# A minibinder against (3R)-hydroxymyristoyl-[acyl-carrier-protein] dehydratase

A tryptophan, with its broad indole ring, is the most distinctive residue of this site on (3R)-hydroxymyristoyl-[acyl-carrier-protein] dehydratase. It belongs to a surface of helices and loops, approached here by a helical minibinder of 64 residues.

Target sequence: MMQPEVLQQQRDDATHASLQLRLPAGLLWFRGHFPGHPILPGVTQINWAMQYAHQLLGIEAAFKGVEVVKFQQPLLPEQQVRLLLEWQPERGKLLFSYRVGGATASSGKIALCR

Starting binder: PPYLKEIREILKKMKSPEEMMDAVEEFLLRIMNEYGMTEEQIQEAIEEVMAVFEEELREFLRRQ

All structures, and all judgments of whether a substitution helps, harms or preserves binding, are computed rather than measured. Each variant is made from the current lead, initially the starting binder, and replaces it only by ranking better.

## The middle of helix 2

With tryptophan in place of Glu25, in the binder's second helix, the variant ranks worse. Neither it nor the starting binder can be placed reliably on the target, so contacts cannot explain the difference.

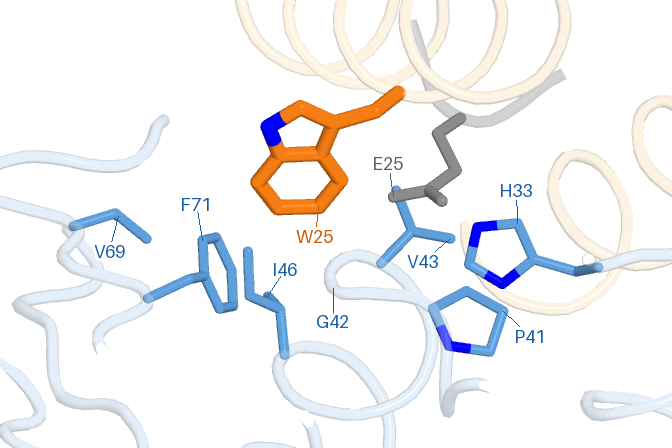
Tryptophan (orange) in place of Glu25 (gray), with target residues in blue, including Pro41, Gly42 and Val43. Here and below, any dashes link polar atoms that lie close in one sampled model; the text counts only contacts that most of the models share.

Lysine in place of Glu25 also ranks worse. The charge is reversed, but the binder's position remains too uncertain for a structural explanation.

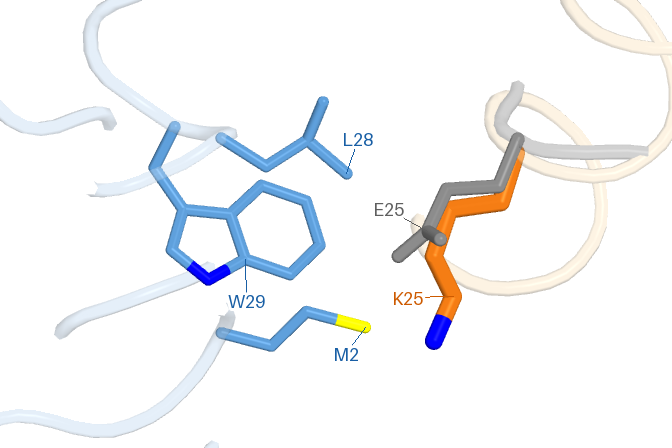
Lysine in place of Glu25, with the old binder laid onto the new pose beside target Met2, Leu28 and Trp29.

## The start of helix 3

Alanine in place of Glu39 makes the modelled interaction far stronger, and this variant becomes the current lead. The binder now has a well-defined position, in which Ala39 rests against target Met50, Gln51 and His54 and its backbone hydrogen-bonds to Gln51. A methyl group probably fits this close approach better than a long carboxylate side chain, which is costly to remove from water.

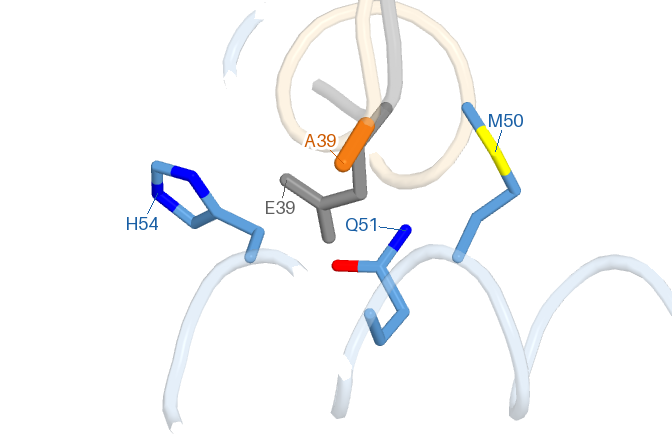
Alanine in place of Glu39, with target Met50, Gln51 and His54.

## Helix 2 and the target backbone

Methionine in place of Glu25 ranks far worse. In the current lead, the glutamate lies against target Val43 and hydrogen-bonds to the backbone of Gly42 and Val43; with methionine, no reliable placement remains. These target residues begin a helix, where free amide NH groups suit a carboxylate, and a thioether is presumably a poor replacement.

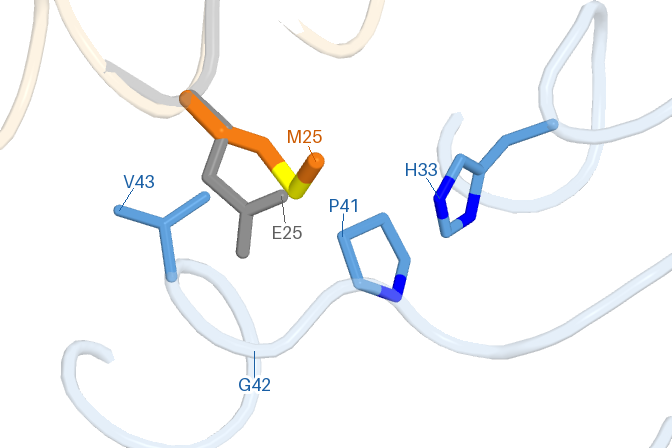
Methionine in place of Glu25, with target His33, Pro41, Gly42 and Val43.

With tyrosine in place of Pro17, the modelled interaction gets much weaker. The proline, early in helix 2, only grazes target Gly32, yet the variant has no dependable pose. Proline may help shape the start of the helix, or the aromatic ring may be too bulky here.

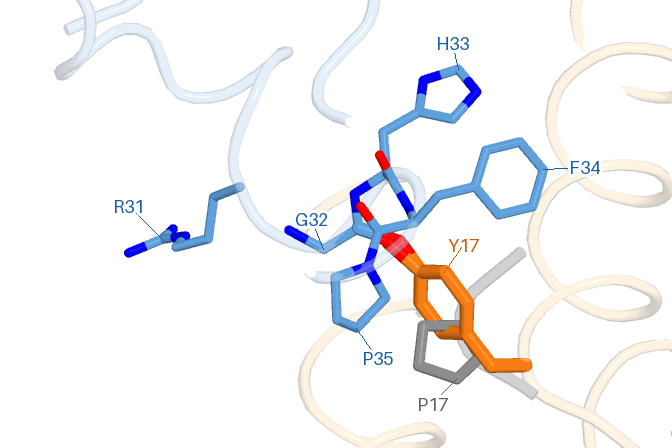
Tyrosine in place of Pro17, with the target stretch from Arg31 to Pro35.

## Around the connecting loop

Asparagine in place of Glu40, in helix 3, leaves the ranking about level. The glutamate leans on target His54 and hydrogen-bonds to it, whereas asparagine hardly reaches it; elsewhere, binder Pro17 settles against target Gly32. The hydrogen bond appears dispensable.

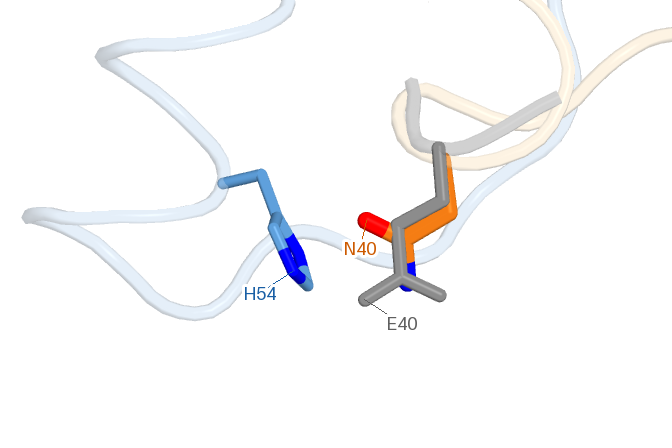
Asparagine in place of Glu40, with target His54.

Isoleucine in place of Gly36 makes little difference to the ranking. Either loop residue merely brushes target Ala62 and Phe63, and isoleucine also skims Cys113. Binder Pro17 and Glu54 gain contact with target Gly32 and Leu28, respectively, without evident benefit.

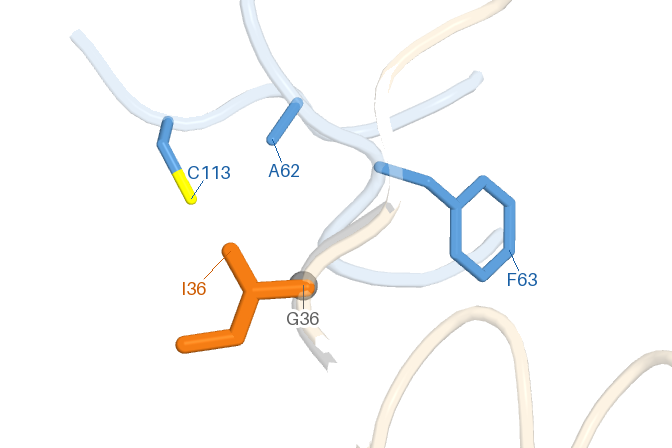
Isoleucine in place of Gly36, with target Ala62, Phe63 and Cys113.

## Along helix 2, from target Val43 to Phe63

Valine in place of Glu25 weakens the modelled interaction. It touches target Pro41 and Val43 but cannot make the glutamate's hydrogen bonds to the backbone. Other contacts also disappear: binder Met21 leaves target Pro41, binder Asn33 loses its hydrogen bond to target Lys64, and binder Glu54 its salt bridge with target Arg31. Together with the methionine result, this suggests that the carboxylate positions the helix in a way nonpolar contact cannot.

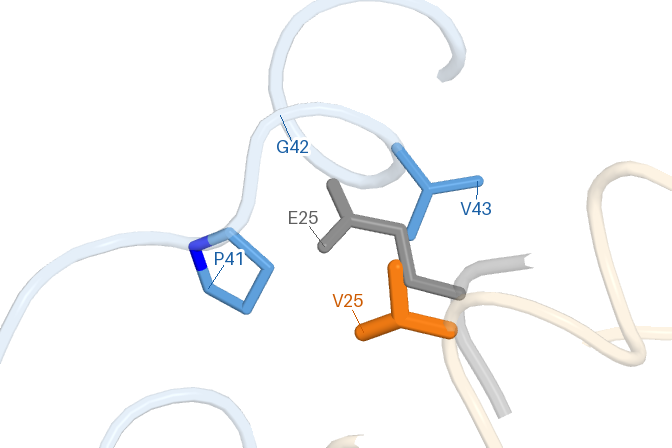
Valine in place of Glu25, with target Pro41, Gly42 and Val43.

With tyrosine in place of Leu29, the ranking holds roughly steady. Tyrosine keeps the leucine's contact with target Val43, hydrogen-bonds to that residue's backbone and reaches target Ile46. Binder Pro17 and Glu54 again meet target Gly32 and Leu28, while binder Asn33 loses its bond to target Lys64. The gains and losses may cancel.

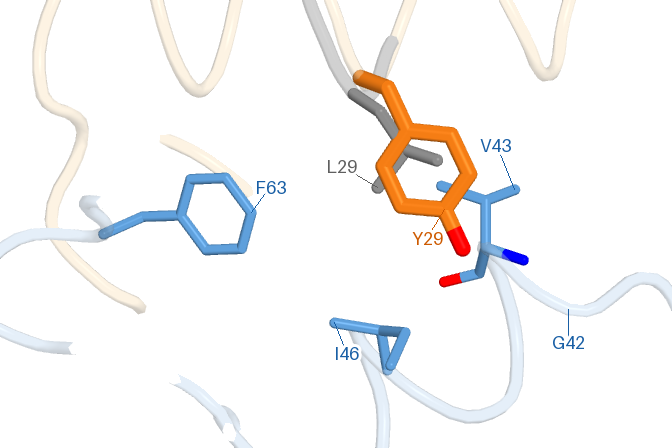
Tyrosine in place of Leu29, with target Gly42, Val43, Ile46 and Phe63.

Arginine in place of the binder's Leu28 ranks far worse. The leucine sits against target Val43, whereas the arginine variant cannot be positioned with confidence. A likely cause is the cost of burying a long, charged side chain on a nonpolar patch.

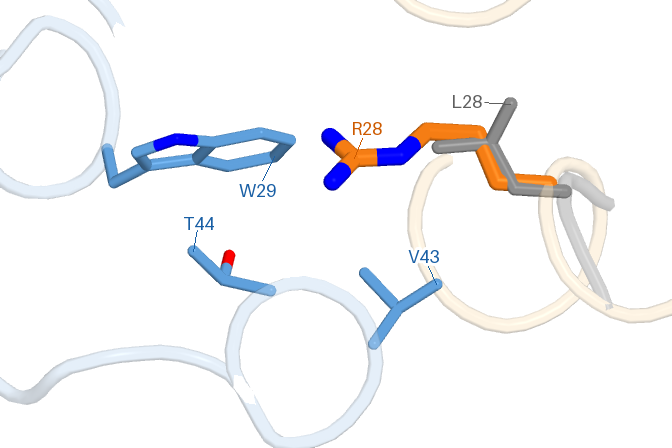
Arginine in place of Leu28, laid onto the earlier design's pose beside target Trp29, Val43 and Thr44.

Lysine in place of Asn33 ranks better and joins Ala39 in the current lead. Both side chains lie against target Phe63, but lysine gives up the hydrogen bond to the backbone of target Lys64. Its methylene chain may suit the ring, and lysine generally favors helices more than asparagine does, but the contacts alone do not explain the gain.

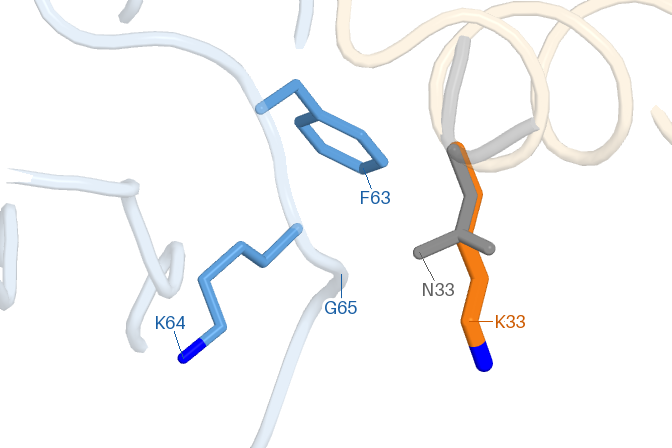
Lysine in place of Asn33, with target Phe63, Lys64 and Gly65.

## The length of helix 3

With aspartate in place of Arg58, the modelled interaction gets stronger, and the substitution is carried forward. Arginine has no consistent partner on the target, whereas aspartate forms a salt bridge with target Arg31. The reversal plausibly turns a nearby like charge into an attraction.

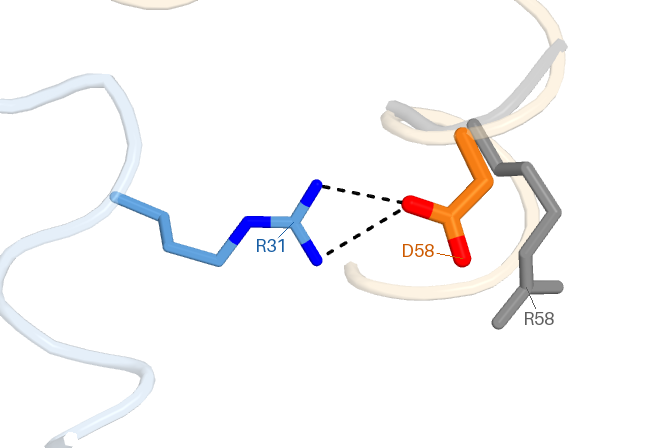
Aspartate in place of Arg58, with target Arg31.

Leucine in place of Glu40 ranks about the same as the current lead. Each rests on target His54, which suggests that this contact needs no negative charge.

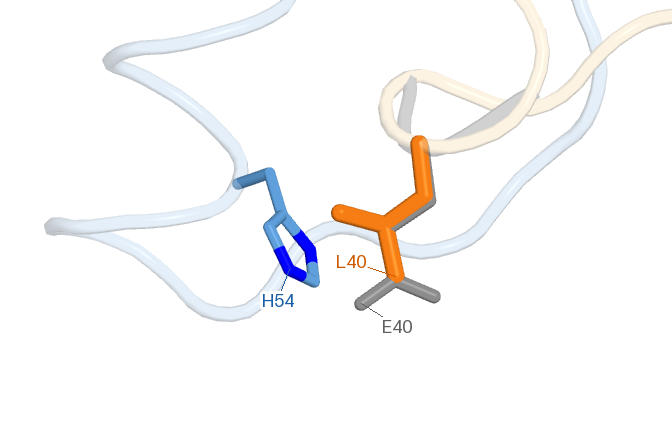
Leucine in place of Glu40, with target His54.

Glutamate in place of Gln43 leaves the modelled interaction essentially unchanged. The side chains are similar in shape and both lie against target Gln51, a neutral partner apparently indifferent to the added charge.

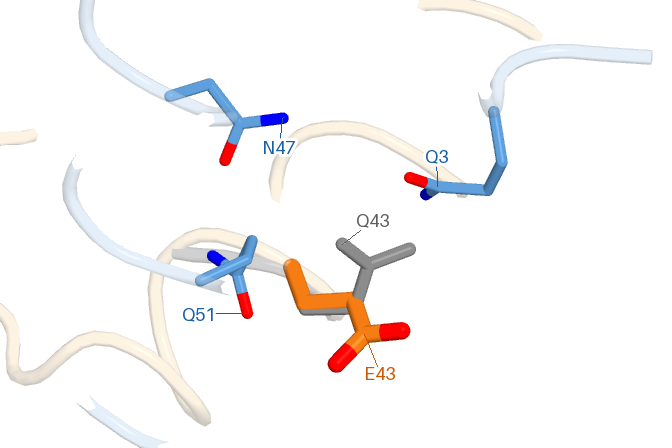
Glutamate in place of Gln43, with target Gln3, Asn47 and Gln51.

Alanine in place of the binder's Ile46 ranks better and enters the current lead. Isoleucine contacts target Trp29 and Asn47, while alanine keeps only Trp29. Binder Met32 and Ile42 now meet Asn47 instead, although the backbone hydrogen bond from binder Ala39 to target Gln51 is lost. The smaller side chain may let both helices settle more snugly on the target.

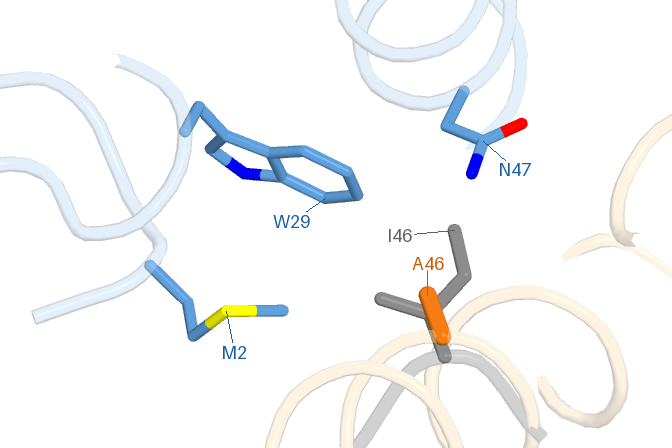
Alanine in place of Ile46, with target Met2, Trp29 and Asn47.

Aspartate in place of Glu40 has no clear effect on the ranking. The shorter side chain reduces the contact with target His54 to a light touch, another sign that this position contributes little.

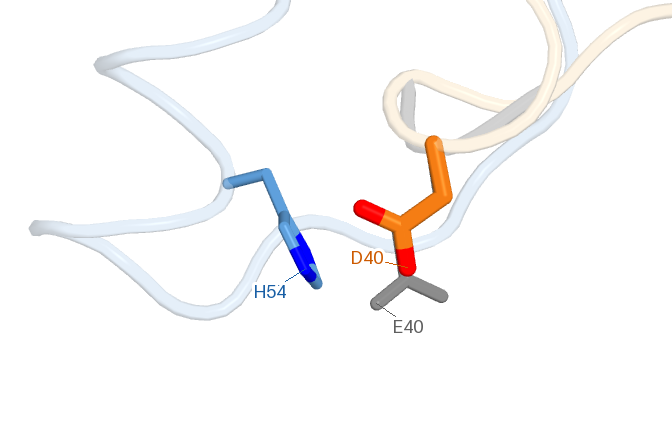
Aspartate in place of Glu40, with target His54.

Glutamate in place of Ala51 ranks about level with the current lead. Neither residue keeps up any contact with the target, which probably explains the tolerance.

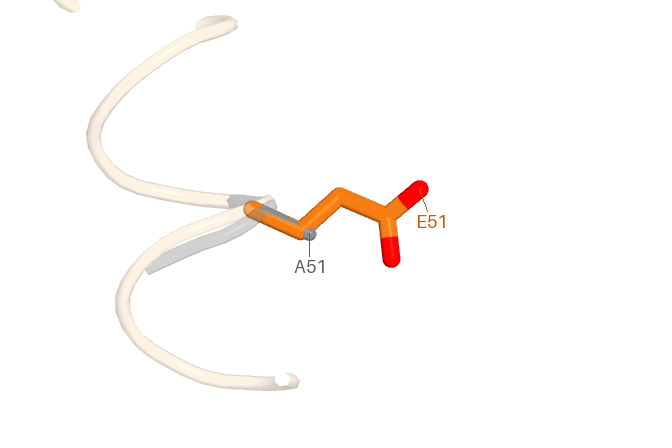
Glutamate in place of Ala51, with no target residue near enough to be drawn.

## The interface as a whole

The best design carries Lys33, Ala39, Ala46 and Asp58. It ranks far better than the starting binder, and its interface is predicted with confidence.

Final binder: PPYLKEIREILKKMKSPEEMMDAVEEFLLRIMKEYGMTAEQIQEAAEEVMAVFEEELDEFLRRQ

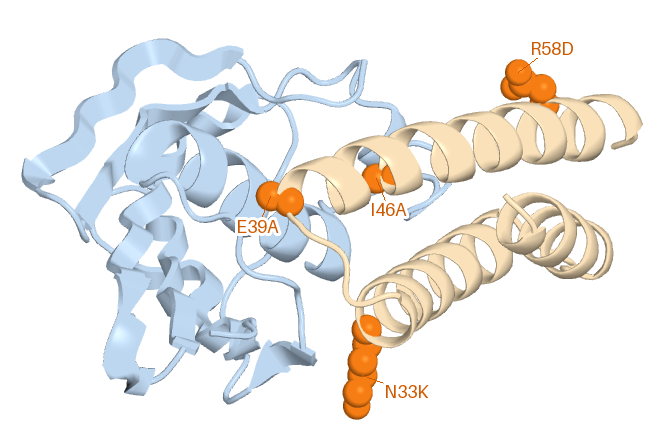
The final complex, with the target pale blue, the binder pale orange and the side chains that differ from the start as orange spheres.

The predictions favor a nonpolar binder face around target Trp29, supplied by binder Met21, Leu28, Ala46 and Met50. Binder Leu28 and Leu29 cover target Val43, while binder Met32, Lys33 and Ile42 gather around target Phe63, whose backbone hydrogen-bonds to that of binder Met37.

They also favor carboxylates with specific partners. Binder Glu25 caps the target helix at Gly42 and Val43 and outranks every replacement tried, while binder Glu54 and Asp58 pair with target Arg31. Small side chains are preferred at binder positions 39 and 46, and lysine over asparagine at 33.

The substitutions to avoid, by these predictions, are those that remove the binder's carboxylate at 25, put arginine at 28, restore glutamate at 39 or exchange Pro17 for a bulky tyrosine. Binder positions 29, 36, 40, 43 and 51 tolerate the substitutions tried without benefiting from them, even where new contacts appear.